# Reshaping a nanobody against an EF-Tu-like domain

Our target was a bacterial translation elongation factor EFTu-like domain-containing protein.

The target sequence: MVVLGRAEVRATFKIPKHGFIAGCYVVEGEIRRNAKARVLRQTEVKFEGEFASLKHHTEDVREIRQGFECGIGLKGFNDIKVGDQIECFTTELVPVA

The starting nanobody, numbered sequentially along its chain: QVQLVESGGGLVQAGDSLRLSCAASGRTFSTGTSGWFRQALGKEREFVAVISRSGGRTYYTDSVKGRFTISRDNAKNTVYLQMNSLKPEDTAVYYCARIAAKTDLLFALEEIFDYWGQGTQVTVSS

Modelled complex:
Amino acid sequence: MVVLGRAEVRATFKIPKHGFIAGCYVVEGEIRRNAKARVLRQTEVKFEGEFASLKHHTEDVREIRQGFECGIGLKGFNDIKVGDQIECFTTELVPVA
Amino acid sequence: QVQLVESGGGLVQAGDSLRLSCAASGRTFSTGTSGWFRQALGKEREFVAVISRSGGRTYYTDSVKGRFTISRDNAKNTVYLQMNSLKPEDTAVYYCARIAAKTDLLFALEEIFDYWGQGTQVTVSS
């Protein structure tokens, strides 16, 4: 497991048909759309899975670096709350890249 | 019930200015980021400008940068769009919108805006 970055949830938005979008600020590293997501609430893991979306202002993006705001959707998880941490990671063995 | 009411639209000539206002009617108790969108005849509604809850941060679509200014007066619960150097391509119905969540984040995604006005027509002739 390689941690790529971490974002702090600062707002949540309900989207019909898609669940919630977490309004986040990337505090460390970067968030990549194609990596894995883990939701941490205090010391507890609330979710581990995939990103459904990654957005900046009006656009879907592949990645967001530290210091920027983003909207994050998570596949199958809608219990996201303000104050949660979203950790971006990969579990891939990288013999090819 | 929260209602947003736009005003200030009209017919003007290219190069003119207009100021749109968006007032909340009834009781408004939760306002976050506020914005303006517009829809020209036969086109999809598009983002124009957004302003944070505090008013300290703004973001504009490229075609209006330098010409339009979004502002807000939280004491009057009103958001404004000052439109200068108007062009025929600015002709559209202008809608104000607000996010219910109390946040200072700047998002311009149409889908996250909870409250919408009825729209006000702005027509710019050559």

Every structure and binding change here was computed by a model, not measured.

## 1. Binder positions 107 and 109

After we put aspartate in place of Phe107 and histidine in place of Leu109, both in CDR3, predicted affinity fell far below the baseline, our starting design. Phe107 had covered the target's Phe13, Gly23, Cys70 and Gly71, and Leu109 had rested against its Lys55 and Thr58. The variant could not be placed reliably. Burying a charge on that nonpolar patch would be costly, but we could not separate the swaps.

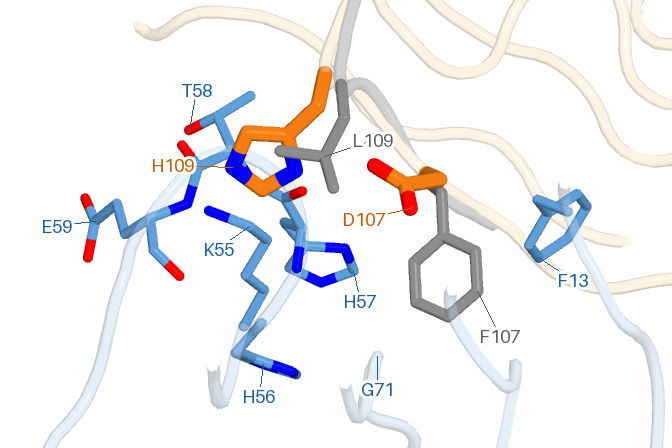
Asp107 and His109 laid onto the earlier pose near target Phe13, Lys55 and Thr58, with old side chains gray, new ones orange and target residues blue. Dashes in these pictures mark polar contacts in a single prediction; the description keeps to bonds found in a majority of the models.

## 2. Binder positions 101 and 109

Our model suggested that valine in place of Ala101, with proline in place of Leu109, enhanced recognition of the target. Valine pressed against the target's Phe13, which alanine had only grazed, while proline kept Lys55 and released Thr58. The binder's Phe107 traded Gly23 for Ile21 and Lys55, and its Ala108 gained a backbone-to-backbone hydrogen bond with target His57. Fuller packing, a stiffer loop or both may have helped. This pair became the baseline.

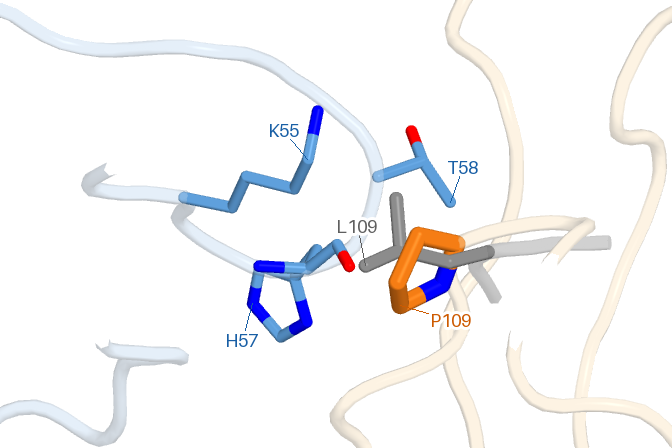
Proline in place of Leu109, beside target Lys55, His57 and Thr58.

## 3. Binder position 59

Arginine in place of Tyr59, in CDR2, yielded a binder predicted to grip less firmly than the baseline. Arginine still leaned on the target's His57 and even added a hydrogen bond to it. But the backbone bond from binder Ala108 to that histidine disappeared, perhaps outweighing the gain. We kept tyrosine.

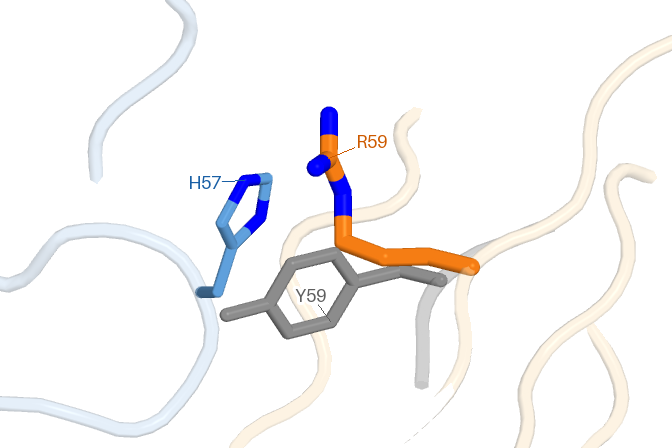
Arginine in place of Tyr59, beside target His57.

## 4. Binder position 106

The variant with arginine in place of Leu106 underperformed the baseline in predicted binding. The backbone hydrogen bond to the target's Glu69 survived, and both the arginine and binder Phe107 gained contact with target His57. The contacts did not explain the loss, and leucine stayed.

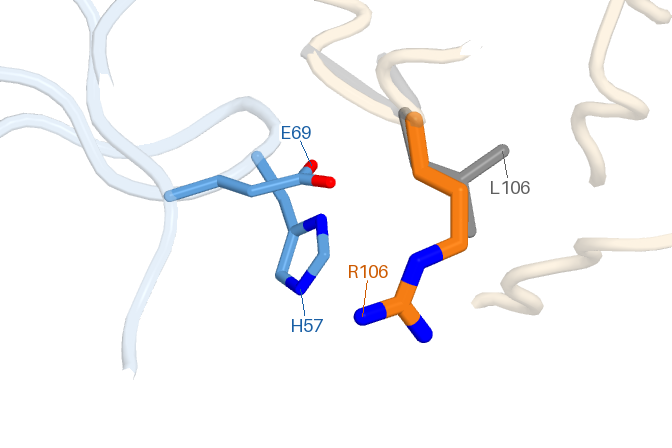
Arginine in place of Leu106, near target His57 and Glu69.

## 5. Binder position 103

With serine in place of Thr103, the nanobody was expected to bind about as strongly as before. Threonine had sat against the target's Ala11 and Phe13, whereas serine, a methyl group smaller, only brushed them. That packing apparently contributed little. The baseline kept threonine.

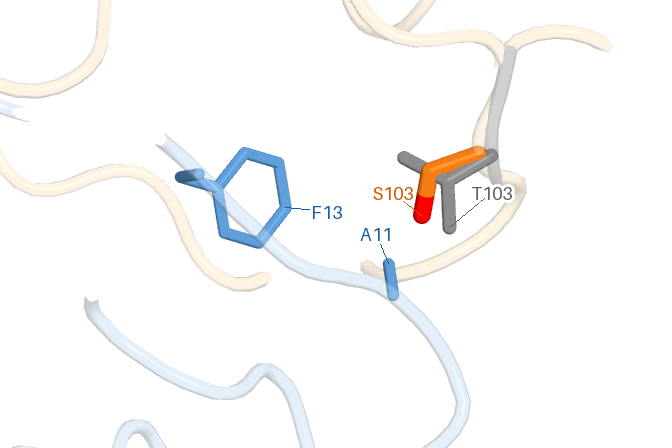
Serine in place of Thr103, beside target Ala11 and Phe13.

## 6. Binder position 105

Next came asparagine in place of Leu105, and computed binding deteriorated sharply. Leucine had lain across the target's Gly23 and Glu69, and without it no dependable complex emerged. Glycine leaves an open spot on a strand, which a greasy side chain probably covers better than an amide that needs hydrogen-bond partners. We retained leucine.

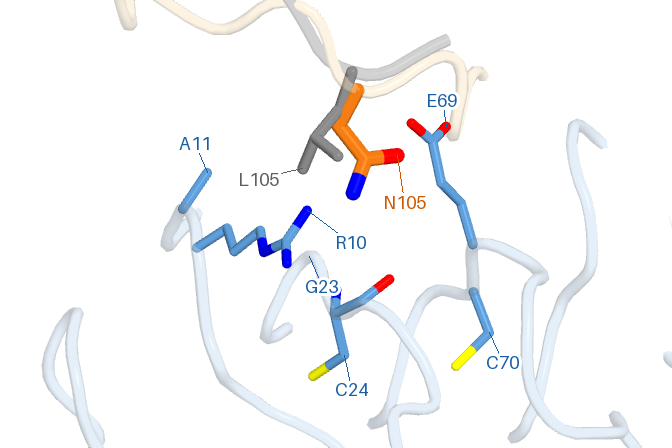
Asparagine in place of Leu105, near target Gly23, Cys24 and Glu69.

## 7. Binder position 107

After we put leucine in place of Phe107, the binder showed a predicted gain in affinity. Leucine kept the target's Phe13 and Gly71, and exchanged Ile21 and Lys55 for His57 and Cys70. A smaller, more flexible side chain, still hydrophobic, may have settled better onto these strands. This became our baseline.

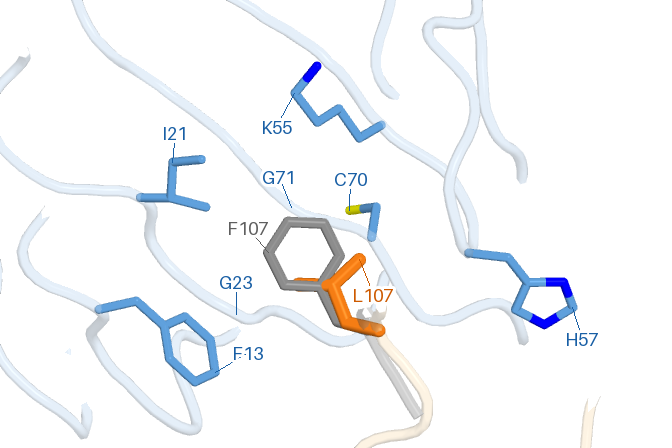
Leucine in place of Phe107, among target Phe13, His57, Cys70 and Gly71.

## 8. Binder position 107

Our model suggested that proline in place of Leu107 severely hindered recognition. Leucine had reached the target's Phe13, His57, Cys70 and Gly71, but the proline variant's position was uncertain. Proline has less reach and restricts the backbone, so being nonpolar was apparently not enough. Leucine remained.

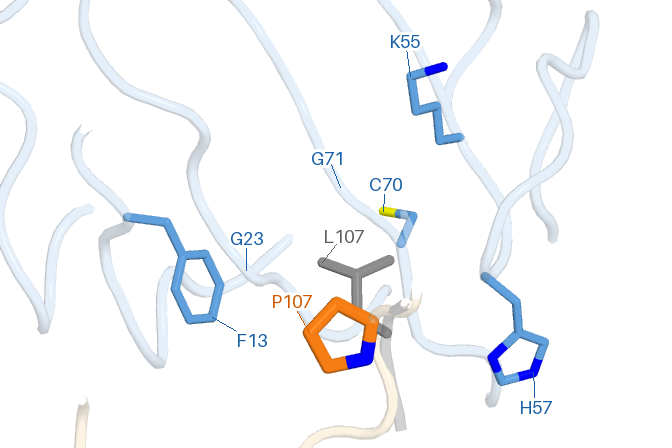
Proline in place of Leu107, near target Phe13, Cys70 and Gly71.

## 9. Binder positions 57 and 105

Histidine in place of Arg57, with asparagine in place of Leu105, yielded a binder predicted to grip far less firmly. The binder's arginine, in CDR2, had formed a salt bridge with target Glu69, which a shorter, mostly neutral histidine would struggle to replace. No trustworthy arrangement appeared, and we dropped both swaps. Asparagine alone had done similar damage, so this told us little about the salt bridge.

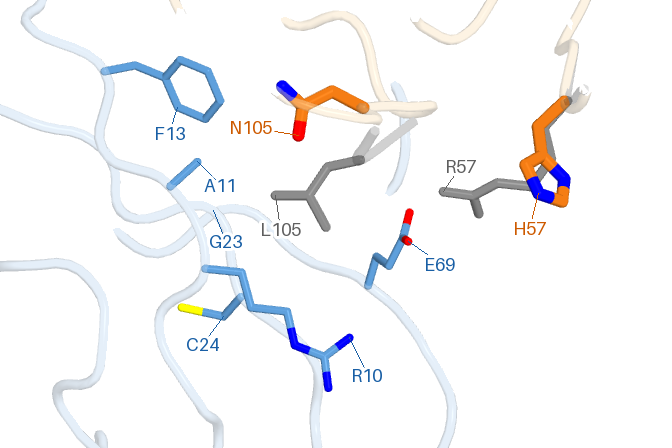
The binder's His57 and Asn105 laid onto the earlier pose, near target Gly23 and Glu69.

## 10. Binder position 106

The variant with arginine in place of Leu106, now alongside Leu107, fell far short of the baseline in predicted binding. Leucine's backbone had bonded to the target's Glu69, but this time the model could not settle on a complex. Arginine had now been unfavorable in both backgrounds, possibly because its long, charged side chain disturbed the loop. We set it aside.

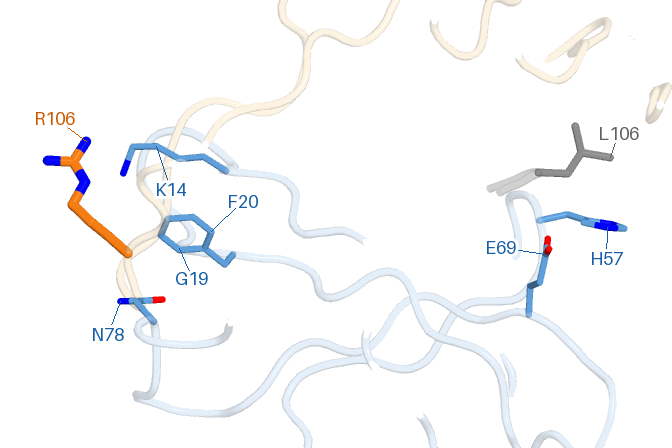
Arginine in place of Leu106, laid onto the earlier pose near target His57 and Glu69.

## 11. Binder position 112

With valine in place of Ile112, the nanobody was expected to bind more weakly. Isoleucine had spanned the target's Phe13 and Ile15, while valine reached only Phe13, and binder Leu107 also lost target Cys70. One carbon fewer seemed to loosen this hydrophobic cluster, so isoleucine stayed.

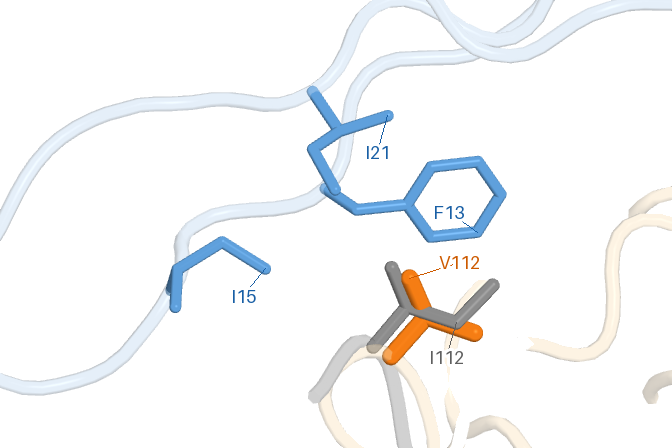
Valine in place of Ile112, near target Phe13, Ile15 and Ile21.

## 12. Binder position 101

Then came phenylalanine in place of Val101, and computed binding deteriorated steeply. The ring kept the target's Phe13 and added Ala11. Binder Thr103 also met Ala11, and Leu106 gained a backbone bond to target His57. These added contacts did not account for the result, though the ring may have crowded the loop. We kept valine.

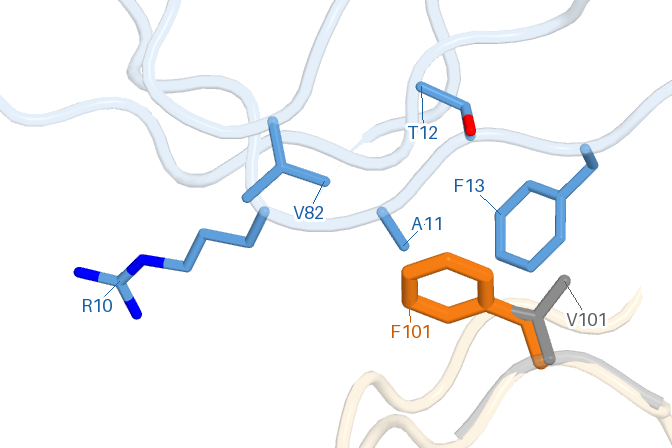
Phenylalanine in place of Val101, beside target Ala11 and Phe13.

## 13. Binder position 108

After we put valine in place of Ala108, the binder showed a large predicted loss in affinity. Valine lay against the target's His57 and Thr58, but alanine's backbone bond to His57 was gone. Binder Leu106 bonded to that histidine instead, and Glu111 lost a salt bridge with target Lys55. A branched side chain probably kept the two backbones from pairing. Alanine remained.

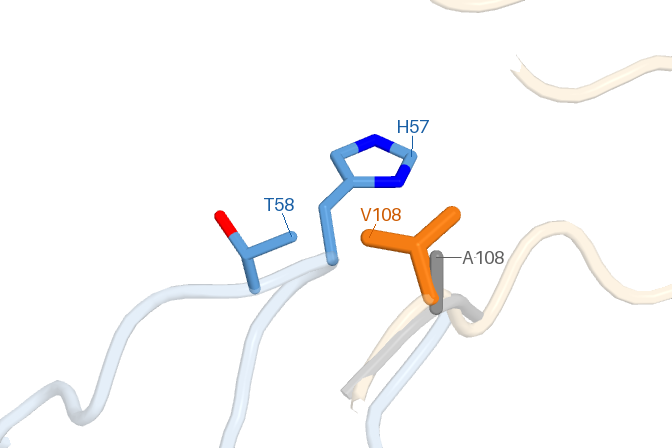
Valine in place of Ala108, beside target His57 and Thr58.

## 14. Binder position 109

Our model suggested that serine in place of Pro109 hindered recognition. Proline had rested on the target's Lys55, while serine only skimmed Lys55, His57 and Thr58. Binder Thr103 gained contact with target Ala11, but we inferred that proline's packing and rigidity mattered more. Proline stayed.

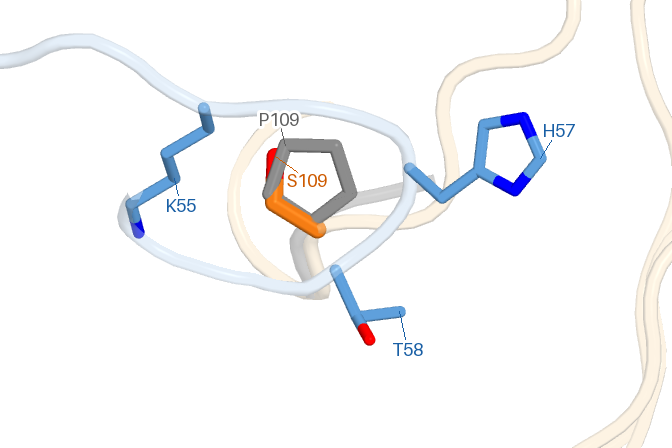
Serine in place of Pro109, near target Lys55, His57 and Thr58.

## 15. Binder position 33

Glycine in place of Thr33, in CDR1, yielded a binder predicted to grip more firmly. Neither residue made lasting contact with the target. Yet binder Thr103 now met target Ala11, and binder Glu111 reached target Ile21. The effect looked indirect, with glycine perhaps giving CDR3 room to settle. We carried it into the baseline.

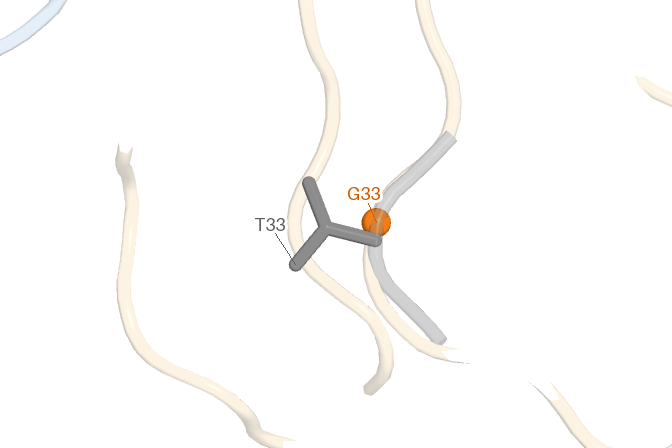
Glycine in place of Thr33, with no target residue close enough to be drawn.

## 16. Binder positions 103 and 108

The variant with tyrosine in place of Thr103 and leucine in place of Ala108 badly underperformed the baseline in predicted binding. Threonine had touched the target's Ala11 and Phe13, and alanine had paired with the His57 backbone. The variant had no convincing placement. Either larger side chain could have crowded the interface, and we kept neither.

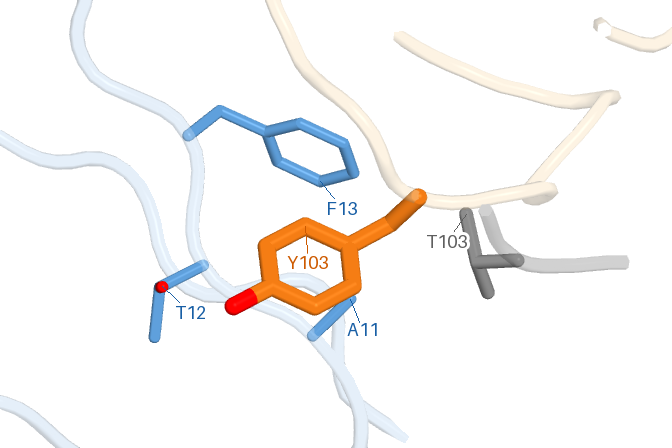
Tyrosine in place of Thr103, near target Ala11, Thr12 and Phe13.

## 17. Binder positions 101 and 108

With asparagine in place of Val101 and proline in place of Ala108, the nanobody was expected to bind much more weakly. Its position on the target was unresolved. Asparagine brought a polar group where valine had met target Phe13, and proline removed the backbone NH from the residue that had bonded to target His57. Either could have been responsible, and both were discarded.

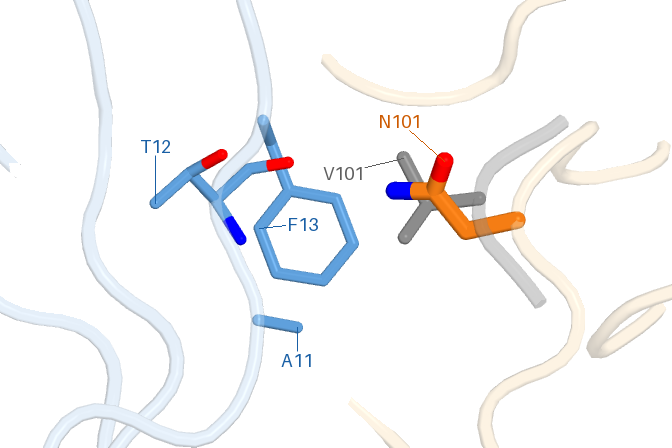
Asparagine in place of Val101, laid onto the earlier pose near target Ala11 and Phe13.

## 18. Binder positions 106 and 109

For aspartate in place of Leu106 and arginine in place of Pro109, computed binding deteriorated greatly. Leucine had touched the target's His57 and bonded through its backbone to Glu69, while proline had met Lys55. No credible complex emerged. Each swap plausibly put like charges together, aspartate near Glu69 and arginine near Lys55, though neither was tested alone. The baseline stood.

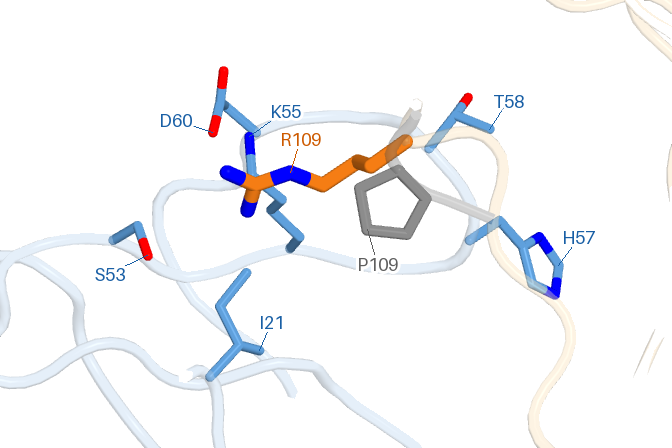
Arginine in place of Pro109, laid onto the earlier pose near target Lys55, His57 and Thr58.

## 19. Binder positions 109 and 111

After we put tyrosine in place of both Pro109 and Glu111, predicted affinity fell far below the baseline. Tyr109 kept the target's Lys55 and added Thr58, while Tyr111 kept Ile15 and traded Ile21 for Lys55. Binder Leu107 gained target Phe13 but lost Gly71, and Ala108's backbone bond to target His57 vanished. Together, the rings may have displaced the loop. We adopted neither.

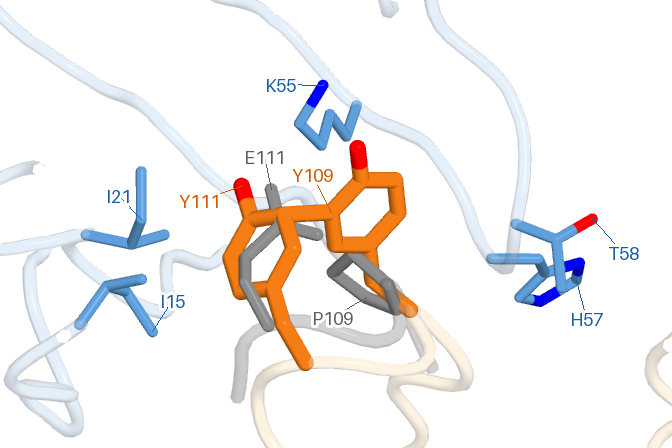
Tyrosines in place of Pro109 and Glu111, near target Ile15, Ile21, Lys55 and Thr58.

## What this target wants from a binder

The best design came from variant 15 and carried Gly33, Val101, Leu107 and Pro109. It was predicted to bind far better than the start, with a confidently modelled interface.

Its sequence: QVQLVESGGGLVQAGDSLRLSCAASGRTFSTGGSGWFRQALGKEREFVAVISRSGGRTYYTDSVKGRFTISRDNAKNTVYLQMNSLKPEDTAVYYCARIAVKTDLLLAPEEIFDYWGQGTQVTVSS

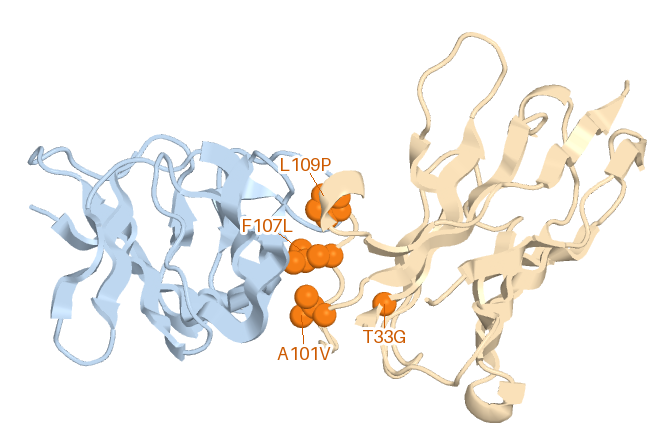
The whole final complex, with the target pale blue, the binder pale orange and side chains that differ from the start as orange spheres.

So, the predictions favored medium-sized hydrophobic side chains from CDR3 over the target's strands. The binder's Ile99, Val101 and Ile112 gathered around target Phe13, Leu105 covered Gly23, and Leu107 covered Cys70 and Gly71. Position 103 tolerated threonine or serine.

At the target's His57 loop, they favored backbone pairing through a small Ala108, with proline beside it against target Lys55. Binder Leu106 and Tyr59 flanked that histidine, and Leu106 also bonded through its backbone to target Glu69. Binder Arg57 bridged to Glu69, Glu111 lay on target Ile15 and Ile21, and framework Phe47 met target Thr58, although none of these three was changed alone. Away from the interface, glycine was preferred to threonine at binder position 33.

The predictions argued against extra bulk at binder positions 101 and 108, asparagine at 105, arginine at 59 or 106, proline at 107, serine at 109 and a shorter side chain at 112. Added contacts did not guarantee better predicted binding, and every modelled complex that lost the Ala108 backbone bond to target His57 fared worse.